User: A loop tryptophan sits at the centre of this site on a STAS/SEC14 domain-containing protein from the Terrabacteria group. The binder is a 94-residue minibinder.

Target: MDDHVYFAASGVASVRWEEPHGTVVVEWEGWANTAEFAGLLDAEIAALKAHSGSRMLADCRRQRVLNPADQERAEREWTPRAIEAGLKRLAVVMPESDVAAAKIQQRLDSAKQAIRIRYFASVDEAREWLGR

Starting binder: SGEEEARDAAARAEVERLVERLLRARTDADRQRVGRILANEVALAEVVLVLGPELFGEFDTLLNVVTDTATDPRERRRAVRALARRVLERLRAQ

In silico complex, binder last:
């Protein structure tokens, strides 16, 4: 029993609790519409709360550029919820797209005051940092 | 620059091609499938550069309508036809 799945939409993303590492893992597969993005963000919070988790790995290698209004809403609304849920460390594996990468950094910028956020080129590096 | 203008023209052509394909889809399943292709294969950043911010809102609405599985098929078809035509008209008027 390796994972509790909190969100899964093929071609969009998945959110799971990875029991061996005590980590909420988000794996992006492409583009998410407004409803899908909102649901996946809610699942991240639910997973953190359900497991008293403090670590998150967001594998954004295949994330496409998302709707700007949705990203702005996430910065405003998700970040306080993640802090309240106990998120302390977030490792982000960056997409190849420079635009997508810049948007991810932009929407997480305000969270850096309360959450330790690091950006990585590979999942292995992200996991190593999260394991410290 | 000439390279920038060529890149913009290619992006515009790709958006136009995929939106036309979406408009011509004959079944609800095909509309949803083509909509996902459009959303994943056309970089939204390139769309903003090509279409401008005013038309981008209509394009984003189109993507949400076509990919929302909860939308009634008749409502989706009607909305897709209206939005896709408007996007194509504005692309061609530039």
């Amino acid at each position: 029993m390796d994972d509790h799945v909190y969100f899964a939409a093929s071609g969009v993303a998945s959110v799971r609790w990875e029991e061996p590492h005590g980590t909420v893992v988000v794996e992006w597969e492409g583009w998410a519409n407004t409803a899908e993005f909102a649901g996946l963000l809610d699942a991240e919070i639910a997973a953190l709360k359900a497991h008293s988790g403090s670590r998150m790995l967001a594998d954004c290698r295949r994330q496409r550029v998302l709707n700007p209004a949705d990203q702005e809403r996430a910065e405003r609304e998700w970040t306080p919820r993640a802090i309240e849920a106990g998120l302390k460390r977030l490792a982000v594996v960056m997409p190849e797209s420079d635009v997508a990468a810049a948007k991810i950094q932009q929407r997480l910028d305000s969270a850096k005051q309360a959450i330790r956020i690091r950006y990585f080129a590979s999942v292995d590096e992200a996991r190593e940092w999260l394991g410290r | 620059s000439g390279e920038e203008e060529a890149r913009d023209a290619a992006a515009r052509a790709e958006v136009e091609r995929l939106v036309e394909r979406l408009l011509r889809a004959r079944t609800d399943a095909d509309r949803q499938r083509v909509g996902r292709i459009l959303a994943n294969e056309v970089a939204l950043a390139e769309v903003v550069l090509v279409l401008g911010p005013e038309l981008f809102g209509e394009f984003d609405t189109l993507l949400n309508v076509v990919t929302d599985t909860a939308t009634d098929p008749r409502e989706r078809r009607r909305a897709v036809r209206a939005l896709a035509r408007r996007v194509l008209e504005r692309l061609r008027a530039q």

How do they meet?

Expert: The binder's second and fourth helices meet that tryptophan, the target's Trp31, while its third helix reaches the target's Val99. All structures and binding outcomes here are computed, not measured.

User: In the binder, Asn40 hydrogen-bonds to the target's Trp31 backbone and Arg64, and Thr67 contacts the target's Trp31 and Asn33. Does Asn40Trp with Thr67Asn loosen the hold?

Expert: Yes, the predicted hold is far weaker. No reliable complex emerges. Tryptophan may be too bulky for position 40, though either edit could be responsible.

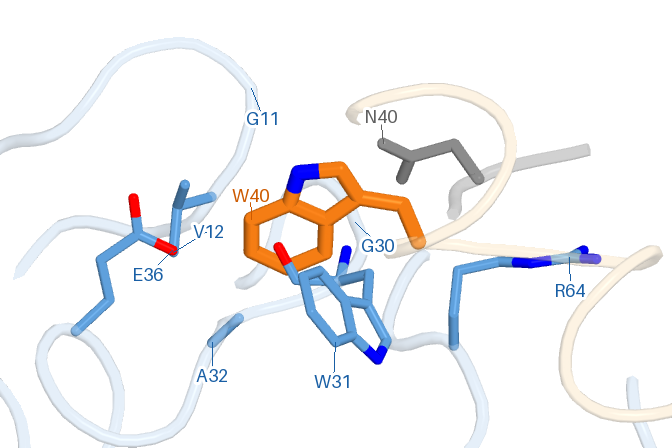
Asn40Trp overlaid on the earlier pose, with the old side chain gray, the new one orange, and target residues including Trp31 and Arg64 blue. Throughout, dashed lines are the polar contacts of just the one model drawn; the text follows the consensus of the predictions, so the two can differ.

User: Ala43 has no stable contact, and Asp68, next to Thr67, grazes the target's Asn33. Which binds more tightly, the running best or the mutant with Ala43Leu, Thr67Arg and Asp68Glu?

Expert: The running best, by a wide predicted margin. The mutant cannot be placed with confidence, perhaps because arginine overfills threonine's spot beside the target's Trp31.

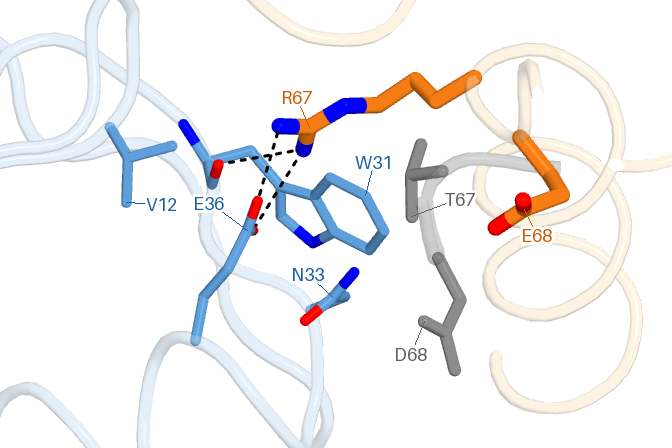
Thr67Arg and Asp68Glu with the target's Trp31, Asn33 and Glu36.

User: Glu41 brushes the target's Arg64, which Asn40's backbone also contacts. Should Asn40Arg with Glu41Gln bind worse than the running best?

Expert: Yes, it is expected to bind far worse. Its placement is uncertain, but a long arginine probably cannot reproduce asparagine's close approach to the target backbone.

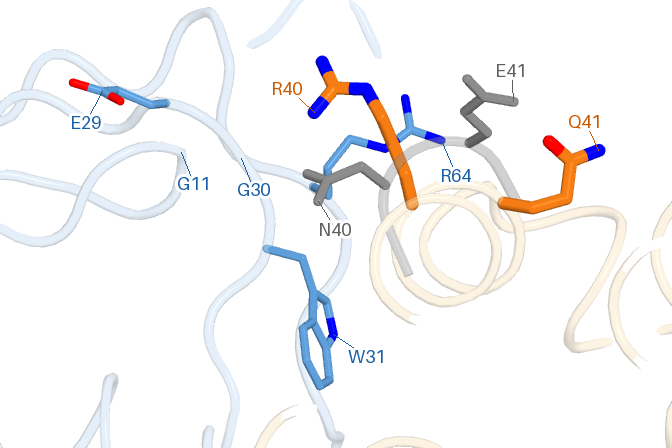
Asn40Arg and Glu41Gln overlaid on the earlier pose, with the target's Trp31 and Arg64.

User: Two binder loop residues make only light contact, Leu44 with the target's Trp31 and Val65, and Asp68 with its Asn33. What happens with Leu44Ile and Asp68Glu?

Expert: Predicted binding stays about the same, so the starting design remains the running best. Ile44 finds no lasting partner and Glu68 only skims the target. Asn40 gains a hydrogen bond to the target's Gly11 backbone, without evident benefit.

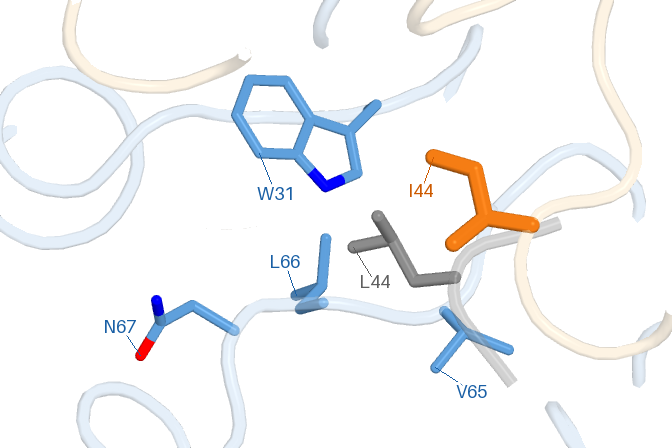
Leu44Ile with the target's Trp31 and Val65.

User: Asn64, on the fourth helix, rests against the target's Asn33 and hydrogen-bonds to its Thr34. Will the target be bound less tightly after Asn64Ser?

Expert: Yes, less tightly in the prediction. Ser64 loses those contacts and only grazes the target's Trp31. Serine is polar too, but apparently too short to bridge the gap.

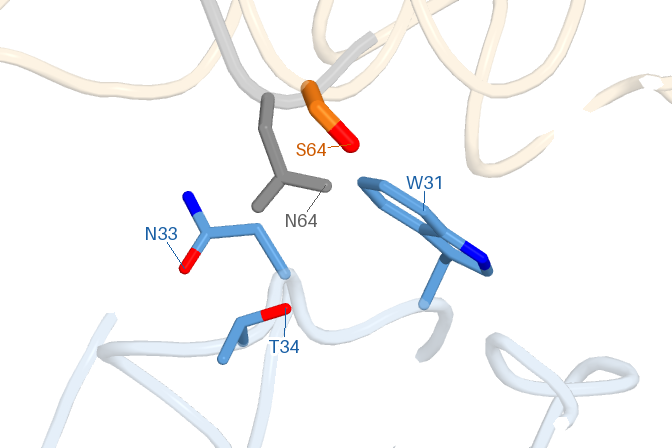
Asn64Ser with the target's Trp31, Asn33 and Thr34.

User: Ala39, Phe56 and Asp60 contact the target's Trp31, Pro68 and Asn67, respectively. Do Ala39His, Phe56Leu and Asp60Gln leave binding unchanged?

Expert: No, computed binding drops sharply, with no dependable arrangement of the chains. Histidine may crowd the tryptophan, but three contacts change at once.

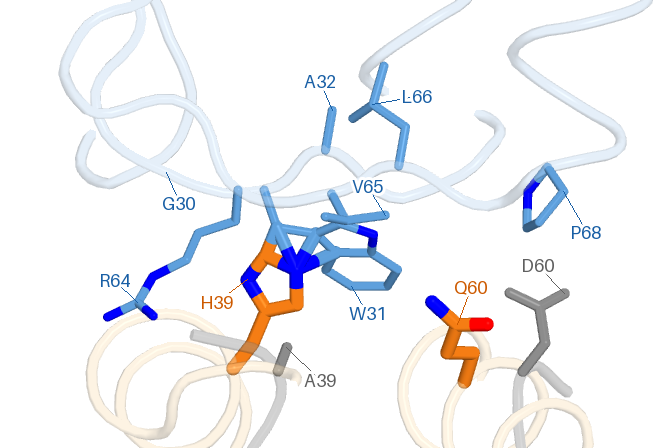
Ala39His and Asp60Gln with the target's Trp31, Val65 and Pro68.

User: Do Leu44Tyr and Asp68Ile, at the two lightly touching loop positions, weaken the hold?

Expert: Yes, the modelled hold is reduced. Tyr44 now leans on the target's Val65 and Ile68 still brushes its Asn33, so the contacts don't explain the loss.

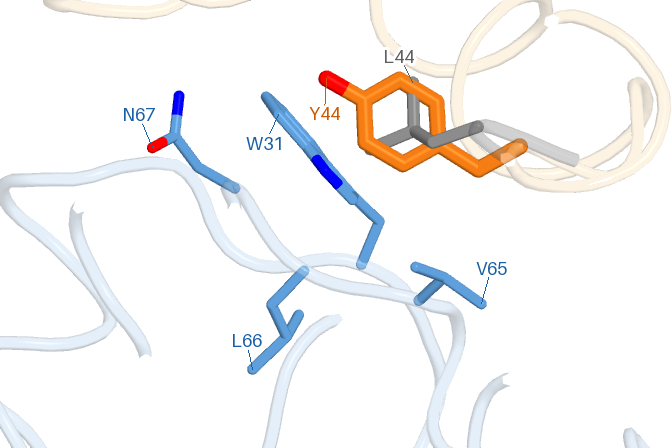
Leu44Tyr with the target's Trp31 and Val65.

User: Ala43 ends the second helix without a steady partner. Which binds more tightly, Ala43Gly or the running best?

Expert: The mutant is predicted to, and it becomes the running best. Gly43 just reaches the target's Arg64, and Leu44 and Ala45 settle against its Val65. Removing the methyl group may allow a closer fit. Asn40 also bonds to the target's Gly11, but that has appeared without any gain.

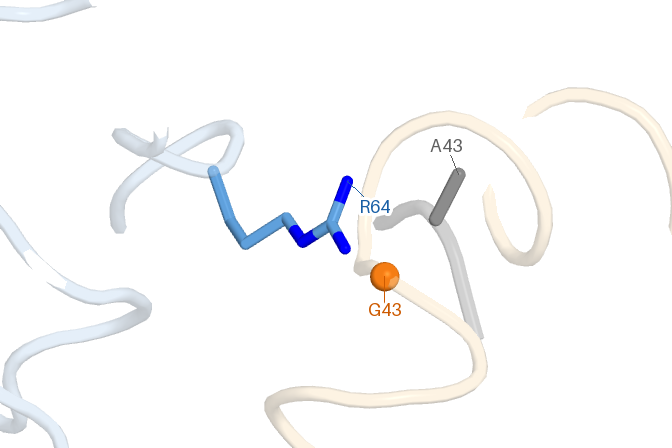
Ala43Gly with the target's Arg64.

User: Arg36 bonds to the target's Trp31 backbone and forms a salt bridge with its Glu36. Leu44 and Leu63 lie against its Val65 and Trp31, respectively. Should Arg36Lys, Leu44Met and Leu63Trp together bind worse?

Expert: Yes, far worse by prediction, and without a credible complex. Lysine keeps the charge but may not make both of arginine's interactions, and the extra bulk at 63 could also interfere.

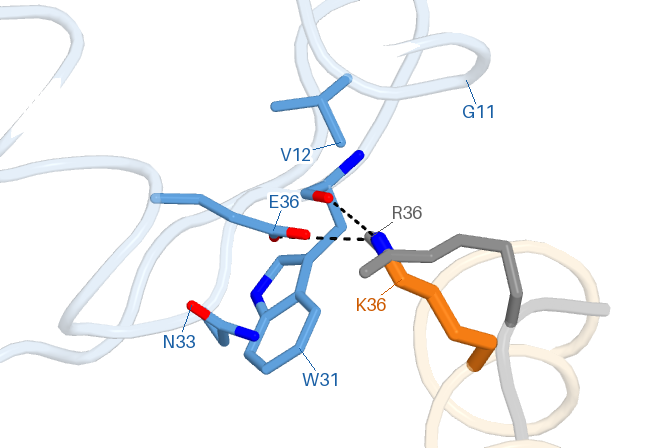
Arg36Lys with the target's Trp31 and Glu36.

User: Asn40 bonds to the target's Gly11, Trp31 and Arg64, Asp60 bonds to its Asn67, and Leu63 meets its Trp31. What happens with Asn40Thr, Asp60Asn and Leu63Phe?

Expert: Predicted binding falls steeply, and the binder has no clear placement. The edits look mild, but threonine lacks the amide that may anchor position 40.

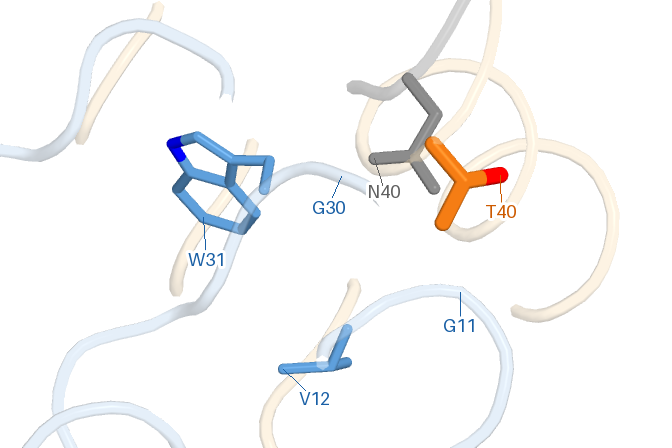
Asn40Thr overlaid on the earlier pose, with the target's Gly11 and Trp31.

User: Ala45 nestles against the target's Val65 and Val99, and Thr67 against its Trp31 and Asn33. Will the target be held less tightly after Ala45Thr and Thr67Tyr?

Expert: Yes, much less tightly, as modelled. No trustworthy complex results, possibly because one or both positions lack room for a larger side chain.

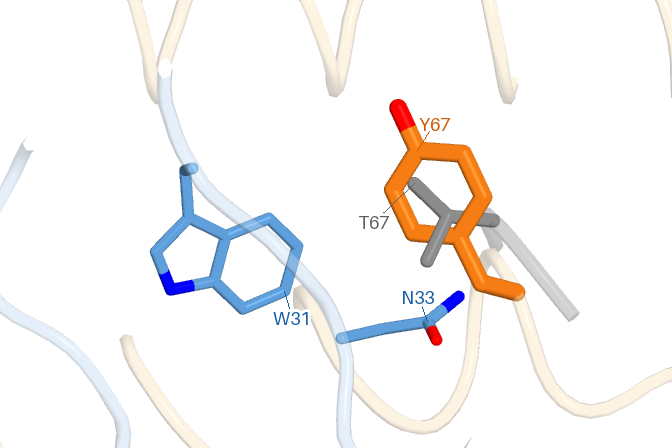
Thr67Tyr with the target's Trp31 and Asn33.

User: Phe56 rests on the target's Pro68, and Asn64 engages its Asn33 and Thr34. Does Phe56Met with Asn64Asp leave binding unchanged?

Expert: No, predicted binding goes far down. Asp64 keeps the hydrogen bonds to the target's Thr34, but the pair's packing against its Asn33 and Pro68 disappears. Aromatic rings pair well with proline, so losing the phenylalanine may be part of the cost.

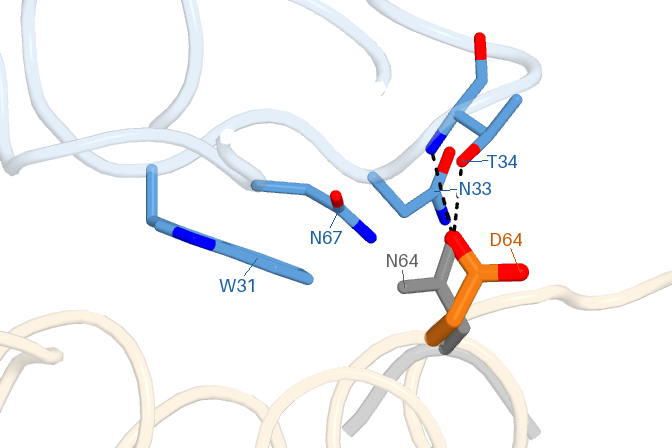
Asn64Asp with the target's Asn33 and Thr34.

User: Ala39 and Asn40 both contact the target's Trp31. Does Ala39Trp with Asn40Asp reduce the hold?

Expert: Yes, the computed hold is greatly reduced, leaving the binding mode unresolved. Aspartate's side chain cannot donate a hydrogen bond as asparagine's does, and tryptophan may not fit in alanine's space.

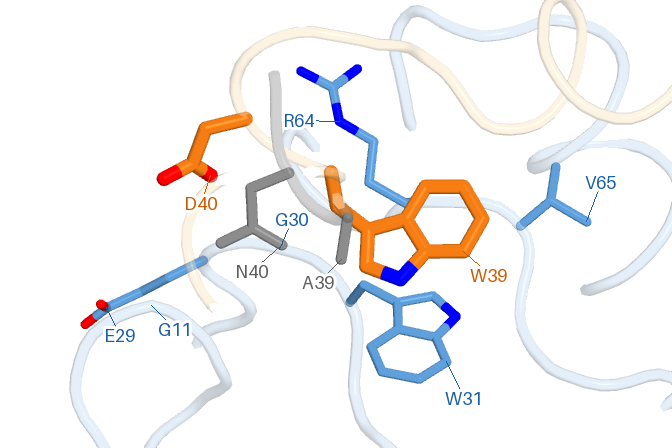
Asn40Asp and Ala39Trp overlaid on the earlier pose, with the target's Trp31 and Arg64.

User: On the fourth helix, Phe59 has no regular target contact, Asp60 bonds to the target's Asn67, and Asn64 to its Thr34. Which binds more tightly, the running best or the mutant with Phe59Leu, Asp60Ile and Asn64Glu?

Expert: The prediction favors the mutant, and all three edits carry forward. Ile60 lies against the target's Trp31 and Asn67. Glu64 keeps asparagine's contacts, adds packing on the target's Trp31 and Thr34, and bonds to its Asn67, while Leu59 stays out of contact. Better coverage of the tryptophan may outweigh repulsion between Glu64 and the target's nearby Asp70, though no edit is isolated.

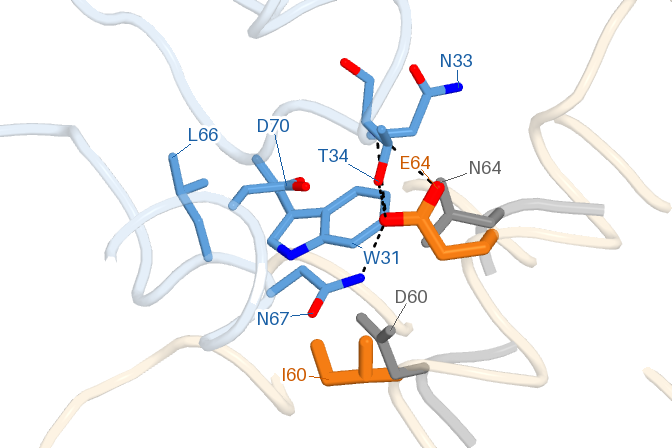
Asn64Glu and Asp60Ile with the target's Trp31, Thr34, Asn67 and Asp70.

User: Gly43 now shares a backbone hydrogen bond with the target's Val65, and Glu64 spans its Thr34 and Asn67. Should Gly43Phe with Glu64Arg bind worse?

Expert: Yes, far worse binding is expected, and no convincing complex forms. Arginine might seem to suit the target's Asp70, but it could disrupt glutamate's hydrogen bonds, and phenylalanine could force the backbones apart.

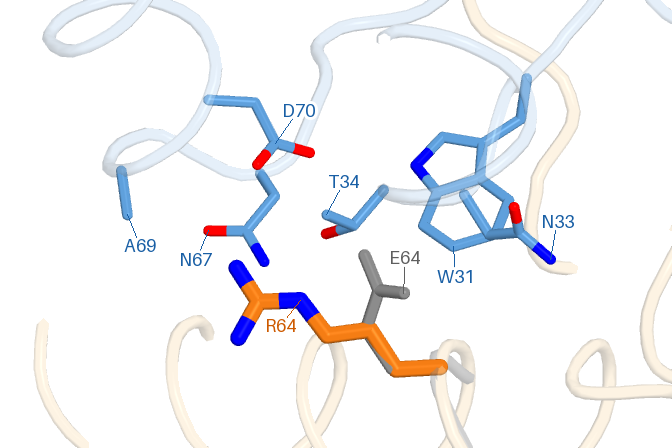
Glu64Arg overlaid on the earlier pose, with the target's Thr34, Asn67 and Asp70.

User: Leu44 now leans on the target's Arg64, and Leu63 on its Trp31. What happens with Leu44Asn and Leu63Gln?

Expert: Predicted binding goes up, making this the running best. Gln63 still lies against the tryptophan, while Asn44 only grazes the arginine. Ala45 gains packing on the target's Val99 and Ala100, and Glu46 bonds to its Ser97. Together the edits may let the third helix seat better.

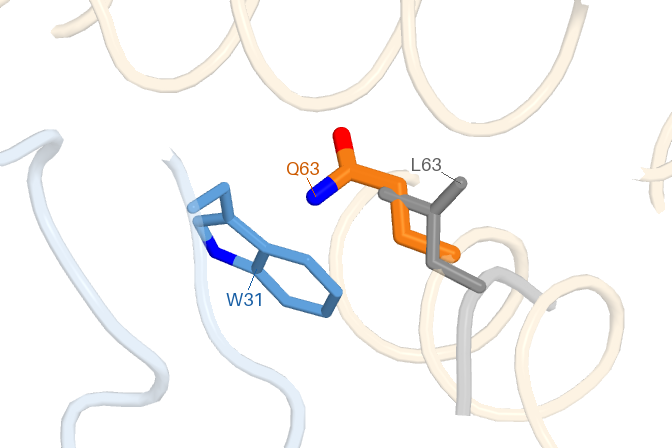
Leu63Gln with the target's Trp31.

User: Glu64 contacts the target's Trp31, Asn33, Thr34 and Asn67, close to its Asp70. Will binding be less tight after Glu64Phe?

Expert: Yes, far less tight in the prediction, with no reliable placement. Phenylalanine removes the like charge but cannot make glutamate's hydrogen bonds, suggesting that this spot needs a flexible, polar side chain.

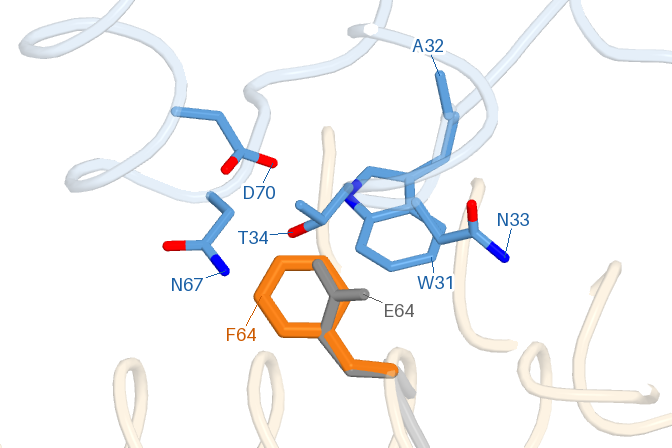
Glu64Phe overlaid on the earlier pose, with the target's Trp31, Thr34 and Asn67.

User: Ala39 meets the target's Trp31, Ala45 its Val99 and Ala100, and Glu46 its Ser97. Do Ala39Glu, Ala45Glu and Glu46Tyr leave binding unchanged?

Expert: No, modelled binding plunges and the complex becomes uncertain. Putting charges into two nonpolar contacts is a plausible cause.

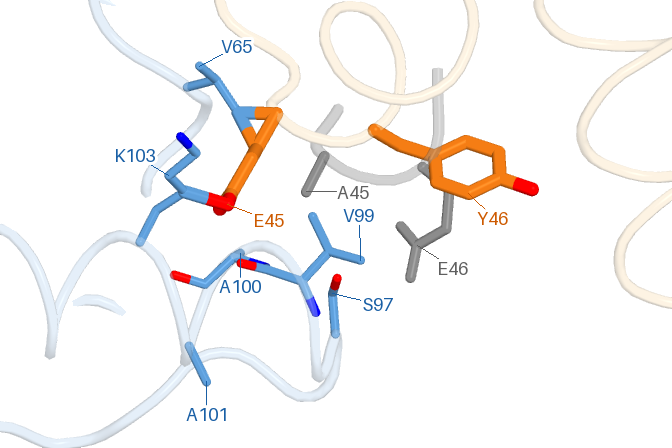
Ala45Glu and Glu46Tyr with the target's Ser97, Val99 and Ala100.

User: Glu46 bonds to the target's Ser97, and Ile60 covers its Trp31 and Asn67. Does Glu46Asn with Ile60Ser loosen the hold?

Expert: Yes, the predicted hold weakens. Asn46 loses its partner, and Ser60 only brushes the target's Asn67. Arg36 and Glu64 also lose contacts with its Trp31, although Thr67 gains one. Both replacements may be too short.

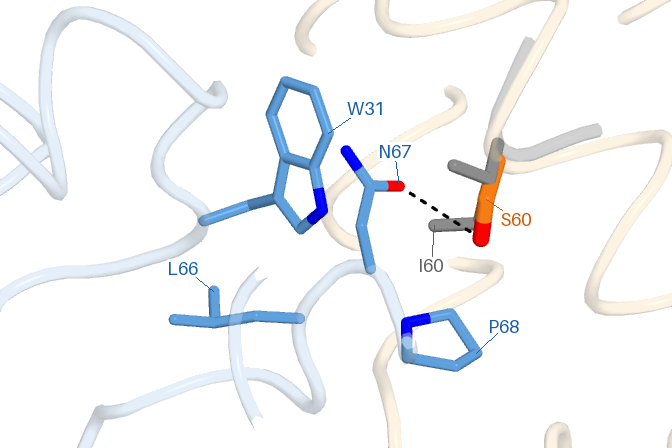
Ile60Ser with the target's Trp31 and Asn67.

User: Which design comes out best, and what does this target want?

Expert: The best carries Ala43Gly, Leu44Asn, Phe59Leu, Asp60Ile, Leu63Gln and Asn64Glu. It has a confidently modelled interface and is predicted to bind far better than the start.

Its sequence: SGEEEARDAAARAEVERLVERLLRARTDADRQRVGRILANEVGNAEVVLVLGPELFGELITLQEVVTDTATDPRERRRAVRALARRVLERLRAQ

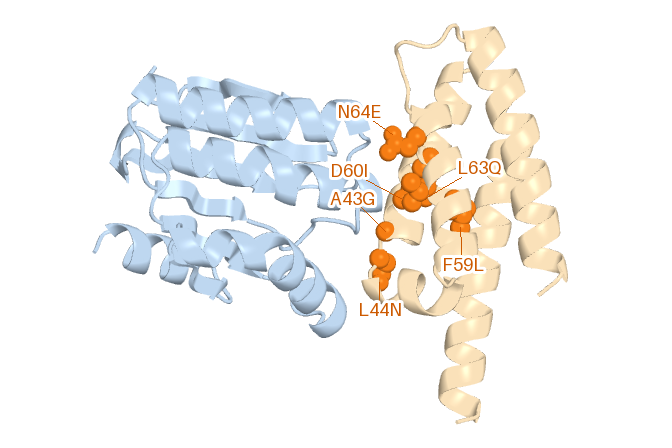
The final complex, with the target pale blue, the binder pale orange and side chains that differ from the start as orange spheres.

The predictions favor surrounding the target's Trp31 with a small Ala39 and medium-sized Ile60 and Gln63, while Arg36 and Asn40 bond to its backbone. At binder position 64 they favor glutamate, long and polar enough to reach the target's Thr34 and Asn67, with Thr67 bonding to its Asn33 nearby.

Around that core, they favor Gly43 and Val48 against the target's Val65, Phe56 on its Pro68, Ala45 and Leu49 on its Val99, and Glu46 reaching its Ser97.

They disfavor serine or phenylalanine at binder position 64. Every mutant that replaces Asn40 or Thr67, or enlarges Ala39 or Ala45, also fares far worse, so those changes look best avoided, although each comes with other edits.